The target is methylated-DNA-protein-cysteine S-methyltransferase from Actinomycetes.

Target sequence: MTDTLETPSTPSTSTPGTSTPKDGVGLWTTVSTPDGAFTVVADTDGIILASGWTDTPEYLVALVHRDLRPHDLRGPAELGRTPELTTITEAVEAYYADDFGPAAAQPVVQRSGPFIEKAWAALRGVTAGTAVTYTELAERAGEPAAIRAAASACARNAAALFVPCHRVLRRDGSLGGFRYGLDIKRSLLDRETPDQEVPLPDAG

Starting nanobody, numbered sequentially along its chain: EVQLVESGGGLVQPGRSLTLSCAASGFLIILYAMGWYRQAPGKQRELVAAIKYDEIKYADSVKGRFTISRDNAKNSIYLQMNSLRPEDTALYYCAAINQRRGTQYWGQGTQVTVSS

None of these binders has been made or tested, so every structure and outcome here is a prediction.

## Mutant 1

Q: What does I30N+Y32H, in the binder's CDR1, do?

A: Computed binding goes up, making this the best design so far. Ile30 rests against target Leu169 and Gly173, whereas polar Asn30 only grazes Ala131 and Leu169. His32 stays against target Thr193 but loses the tyrosine's hydrogen bond to the Pro194 backbone. Binder Leu31 gains contact with target Leu189, though the contacts do not clearly explain the improvement.

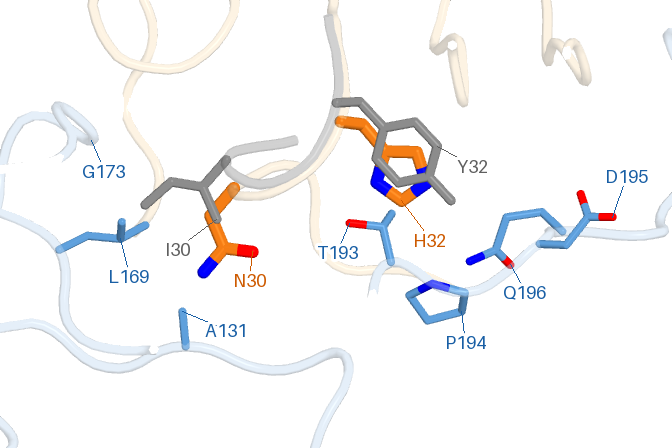
I30N+Y32H near target Ala131, Leu169, Thr193 and Pro194, with old side chains gray, new ones orange and target residues blue. The close-ups each come from a single predicted structure, whose polar contacts are dashed; the description keeps to bonds found in a majority of the models.

## Mutant 2

Q: How does E55D+Y105F, in CDR2 and CDR3, fare?

A: It comes out behind in the prediction. The shorter Asp55 forms a salt bridge with target Arg186, which Glu55 only brushes. Phe105, however, gives up the tyrosine's contact with target Gln196 and its hydrogen bond to the Glu197 backbone, and the binder shifts. Those losses may outweigh the salt bridge.

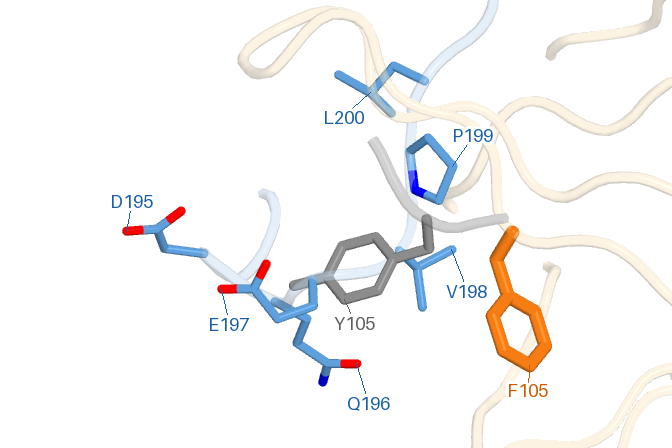
Y105F beside the target stretch from Asp195 to Leu200.

## Mutant 3

Q: What about L31Q+N98S, in CDR1 and CDR3?

A: The calculation strongly disfavors it and finds no reliable placement for the binder. Leu31 normally nestles among target Gly129, Thr130, Leu189 and Thr193, while binder Asn98 hydrogen-bonds to the target's Pro194 backbone. Glutamine may be too polar for the first site, or serine too short for the second.

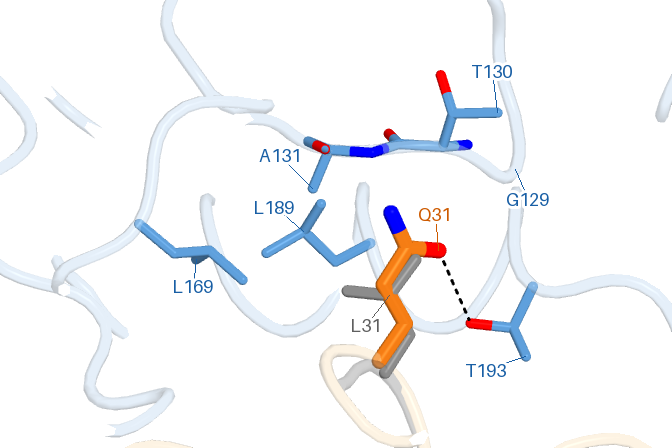
L31Q with target Gly129, Thr130, Leu189 and Thr193.

## Mutant 4

Q: What happens when L31H+K52F puts rings into CDR1 and CDR2?

A: The mutant is far less likely to bind, by the model, and yields no trustworthy complex. Phenylalanine cannot reproduce the salt bridge from Lys52 to target Asp190, and histidine replaces the well-seated Leu31 with a flatter, more polar group. Either could be responsible.

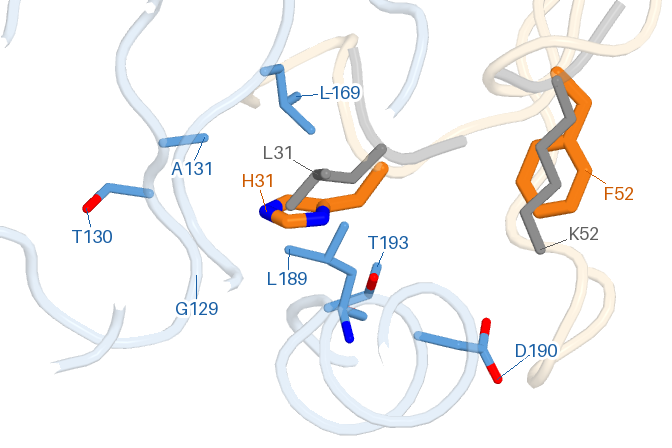
L31H+K52F with target Thr130, Leu189, Asp190 and Thr193.

## Mutant 5

Q: How does the binder respond to R100Y+Q104V in CDR3?

A: Computed binding goes down, and the binder moves. Arg100 forms a salt bridge with target Asp98 and lies against target Arg191 despite their like charges, while Tyr100 only skims both. Position 104 has no lasting contact before or after, so the lost salt bridge is the likelier cause.

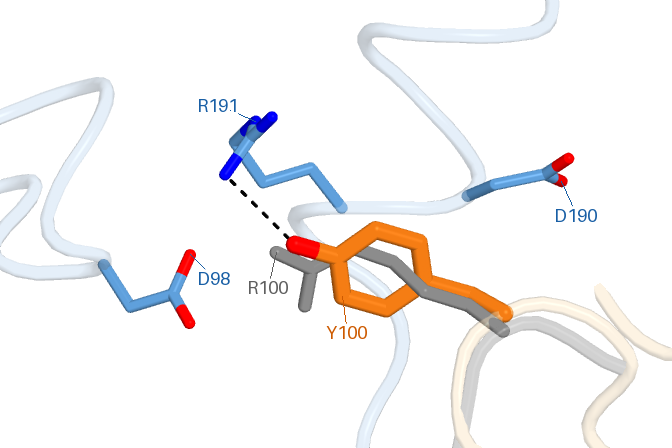
R100Y near target Asp98, Asp190 and Arg191.

## Mutant 6

Q: And F27W+R100M, in CDR1 and CDR3?

A: This pair is disfavored by the calculation. Methionine is long but uncharged, and it keeps none of Arg100's contacts, including the bridge to target Asp98. Trp27 trades a glancing touch on target Gln196 for equally light ones on Val198 and Leu200 as the binder shifts. Again, the missing charge may matter.

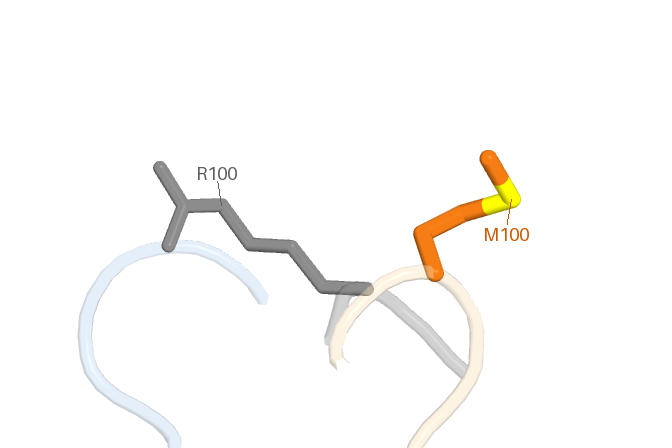
R100M, with the old binder overlaid on the new pose and no target residue near enough to draw.

## Mutant 7

Q: What comes of N30Y+Q104R, which enlarges side chains in CDR1 and CDR3?

A: It falls far behind in the prediction. Tyr30 leans on target Leu169, and Arg104 just reaches target Leu200 and Pro201. Meanwhile binder Leu31 loses target Leu189, and binder Asn98 loses its hydrogen bond to the Pro194 backbone. The added bulk may unsettle more valuable contacts nearby.

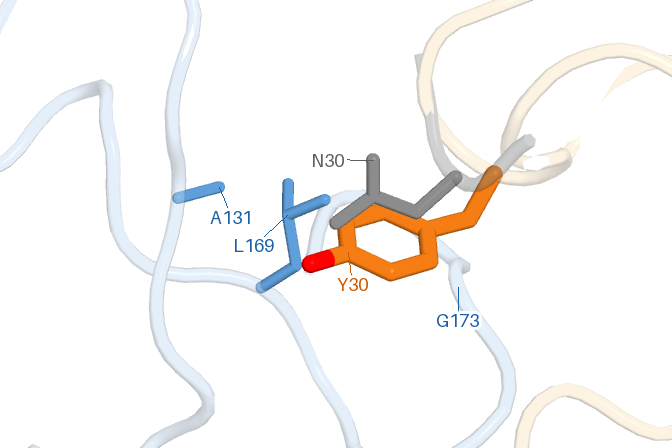
N30Y beside target Ala131, Leu169 and Gly173.

## Mutant 8

Q: Where does R101Y+T103V, in CDR3, leave the design?

A: By the model, it is less likely to bind. Arg101 lies against target Asp195 and Thr103 hydrogen-bonds to it, but neither replacement holds a contact, and the binder repositions. An aspartate plausibly prefers a positive charge and a small hydroxyl side chain to a neutral ring and a valine.

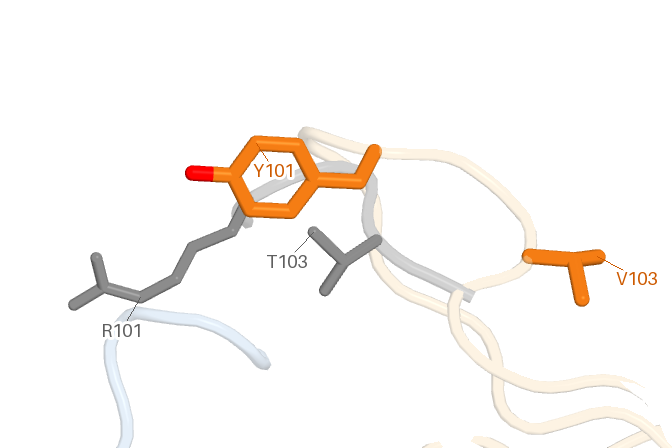
R101Y+T103V, with the old binder superimposed on the new pose and no target residue within drawing range.

## Mutant 9

Q: What does H32Y, a return to the starting CDR1 residue, do alone?

A: The calculation favors it, and it becomes the best design so far. Tyr32 keeps the contact with target Thr193 and regains the hydrogen bond to the Pro194 backbone, probably because it reaches farther than histidine. Binder Asn98 also picks up a hydrogen bond to the Thr193 backbone. Of the first pair of mutations, only I30N remains.

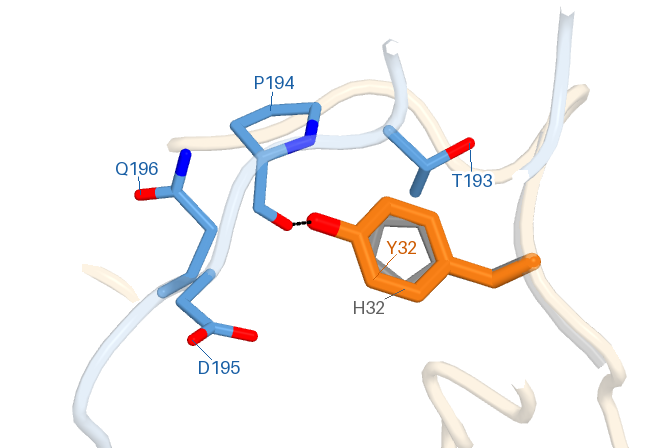
H32Y beside target Thr193, Pro194, Asp195 and Gln196.

## Mutant 10

Q: How does K52Q+Q99V, in CDR2 and CDR3, compare?

A: It comes out ahead in the prediction, and both mutations are kept. Gln52 replaces the lysine's salt bridge to target Asp190 with a hydrogen bond. Val99 settles against the same aspartate, where Gln99 had no stable contact. A neutral partner seems enough for Asp190 here, though neither mutation can be credited alone.

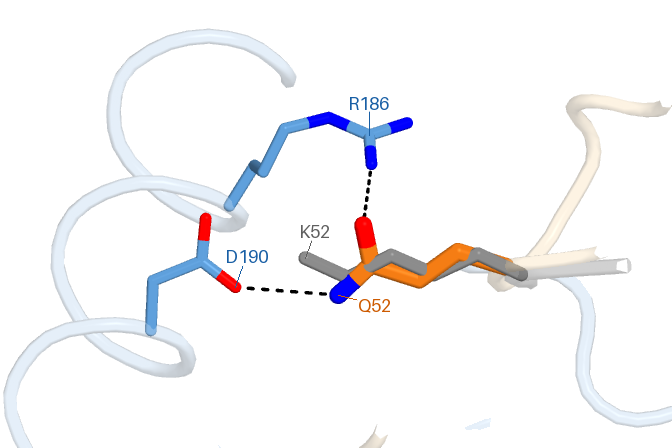
K52Q with target Arg186 and Asp190.

## Mutant 11

Q: What is the effect of Y53L in CDR2?

A: Computed binding drops sharply, and no convincing complex emerges. Tyr53 sits against target Leu169, Leu175, Arg186 and Leu189, a largely hydrophobic patch. Leucine is hydrophobic too, so this single change suggests that the patch needs the size and flat face of an aromatic ring.

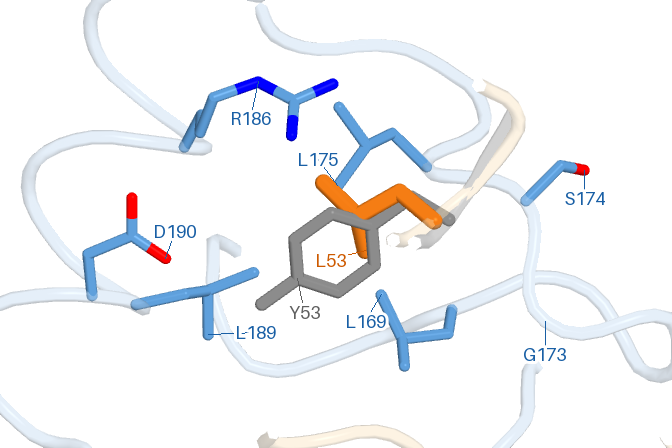
Y53L overlaid on the earlier design's pose, among target Leu169, Leu175, Arg186 and Leu189.

## Mutant 12

Q: What if N30I restores the starting isoleucine in CDR1?

A: The calculation disfavors it, so Asn30 stays. Ile30 makes fuller contact with target Leu169 and Gly173, but binder Tyr53 loses Leu169 and binder Leu31 loses target Leu189. Isoleucine may improve its own fit at the expense of these neighbors.

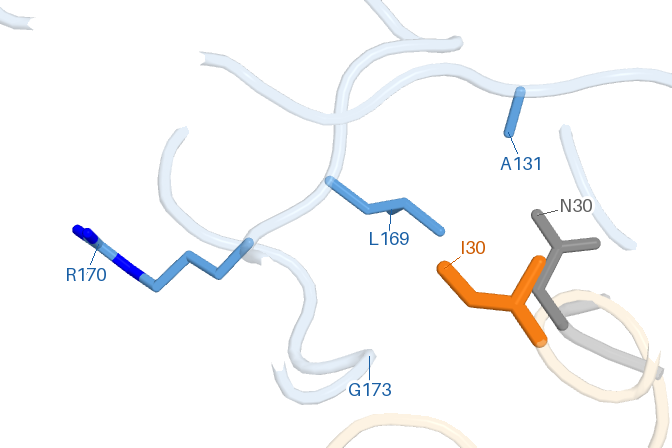
N30I near target Ala131, Leu169, Arg170 and Gly173.

## Mutant 13

Q: How does F27R+R100S, in CDR1 and CDR3, turn out?

A: The model rates it much less likely to bind. Arg27 loses the phenylalanine's contact with target Gln196. Ser100 hydrogen-bonds to the backbone of target Asp190 but cannot bridge to Asp98. Binder Leu31 also comes away from target Gly129, Leu189 and Thr193, which may explain the size of the drop.

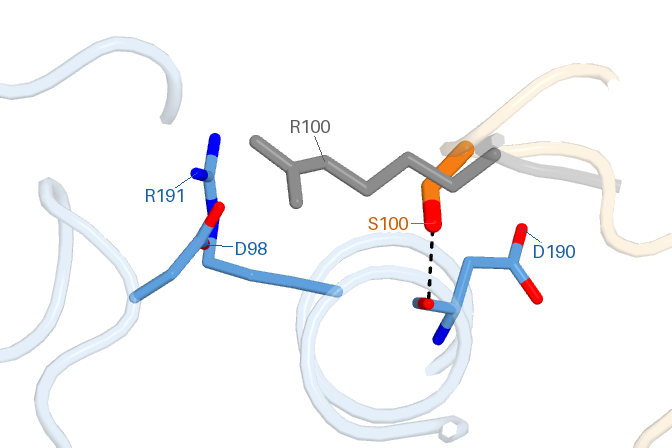
R100S with target Asp98, Asp190 and Arg191.

## Mutant 14

Q: What follows when R101L+T103I makes CDR3 more hydrophobic?

A: Computed binding goes down. Leu101 still touches target Asp195 but lacks the salt bridge to target Asp98 that Arg101 makes in the best design so far. Ile103 cannot supply the threonine's hydrogen bond to Asp195. These acidic loop residues appear to want polar partners.

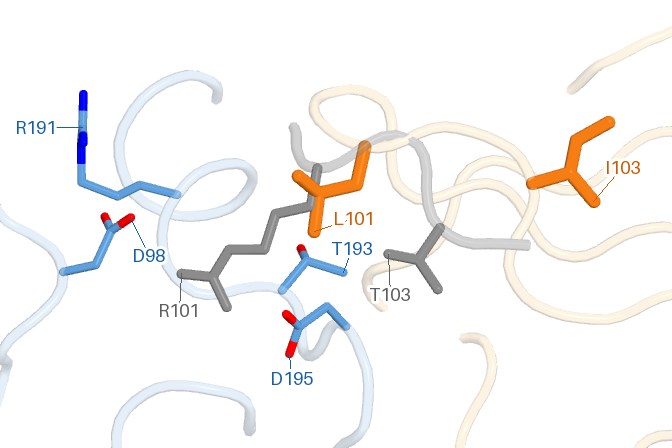
R101L+T103I near target Asp98, Arg191, Thr193 and Asp195.

## Mutant 15

Q: What about Q52I+Y53R, side by side in CDR2?

A: It lands far behind in the prediction, with no dependable binding arrangement. Isoleucine cannot make Gln52's hydrogen bond to target Asp190. Arginine at 53 removes the ring and would bring a positive charge to the leucine patch beside target Arg186. Both changes may contribute.

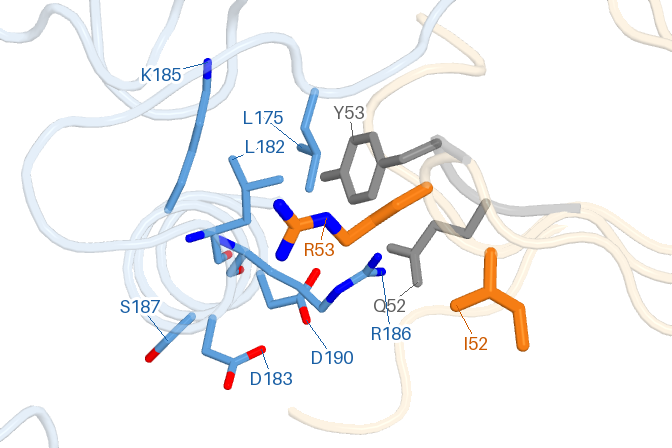
Q52I+Y53R placed on the earlier design's pose, with target Leu175, Arg186 and Asp190.

## Mutant 16

Q: How does Y53I+T103K, in CDR2 and CDR3, do?

A: It is heavily disfavored by the calculation, which cannot place the binder with confidence. Branched isoleucine probably fails to cover the target's leucine patch as Tyr53 does, echoing Y53L. Lysine also replaces the threonine that hydrogen-bonds to target Asp195, so the two effects cannot be separated.

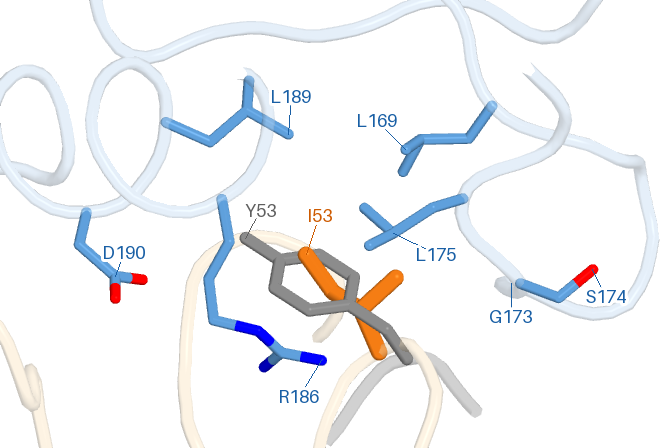
Y53I superimposed on the earlier design's pose, near target Leu169, Leu175, Arg186 and Leu189.

## Mutant 17

Q: What does N30S+R101S, with serines in CDR1 and CDR3, change?

A: The mutant is less likely to bind, by the model. Ser30 grazes target Leu169 but no longer Ala131. Ser101 hydrogen-bonds to target Asp195 while giving up the salt bridge to Asp98, suggesting that polarity alone may not replace arginine's reach and charge.

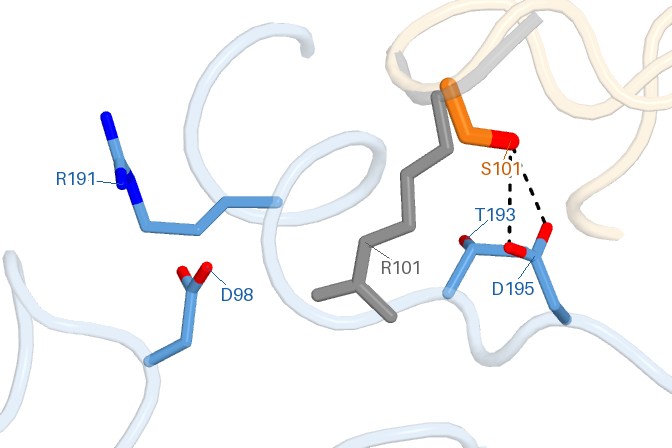
R101S beside target Asp98, Arg191, Thr193 and Asp195.

## Mutant 18

Q: What results from L28Q+Y53F, in CDR1 and CDR2?

A: Computed binding goes up, and both mutations are kept. Phe53 covers target Leu169, Leu175, Arg186 and Leu189 just as tyrosine does, so the hydroxyl seems dispensable. Position 28 has no persistent target contact either way. The binder shifts, bringing its framework Arg45 against target Ala203, while its Thr103 loses the hydrogen bond to target Asp195. The contacts do not reveal which mutation drives the gain.

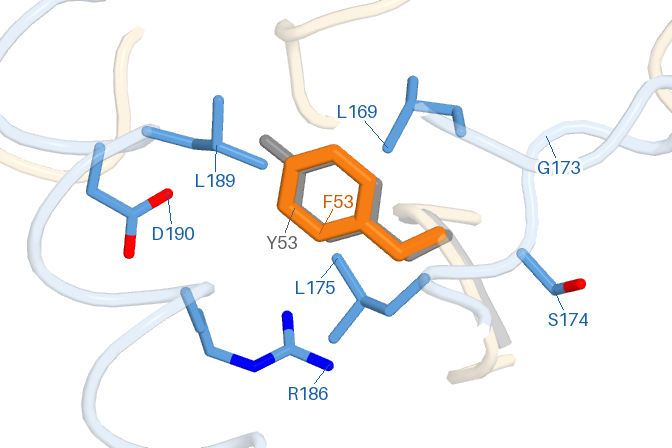
Y53F among target Leu169, Leu175, Arg186 and Leu189.

## The final design

The best design overall carries L28Q+I30N+K52Q+Y53F+Q99V. It comes out far ahead of the starting nanobody in the prediction, with a confidently modelled interface.

Final sequence: EVQLVESGGGLVQPGRSLTLSCAASGFQINLYAMGWYRQAPGKQRELVAAIQFDEIKYADSVKGRFTISRDNAKNSIYLQMNSLRPEDTALYYCAAINVRRGTQYWGQGTQVTVSS

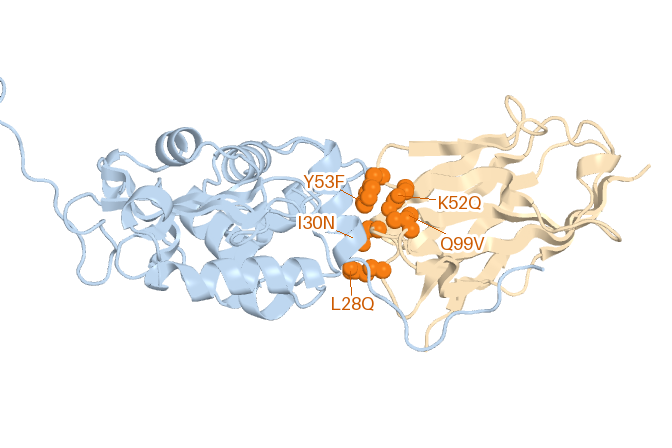
The final complex, with the target pale blue, the binder pale orange and side chains that differ from the start as orange spheres.

## What this target wants

The predictions favor an aromatic ring at binder position 53, against target Leu169, Leu175, Arg186 and Leu189. Phenylalanine and tyrosine both serve, while every mutant with leucine, isoleucine or arginine there falls far behind. Binder Leu31, beside target Leu189 and Thr193, also looks worth keeping, although it is only ever changed alongside another residue.

Around this hydrophobic center, the calculation prefers asparagine to isoleucine at binder position 30, where it hydrogen-bonds to the target's Ala131 backbone in the final design. At binder position 32 it prefers tyrosine, which reaches the target's Pro194 backbone, to histidine. Binder Gln52 and Val99 are favored as a pair against target Asp190.

In CDR3, the predictions favor keeping Arg100 and Arg101, whose long, positive side chains meet target Asp98 and, for Arg101, Asp195. Every mutant that removes one comes out behind, though each carries a second mutation. The changes to avoid, by the model, are losing the ring at 53, neutralizing these arginines, and putting a bulkier hydrophobic residue at 30, where extra contact seems to cost the neighbors theirs.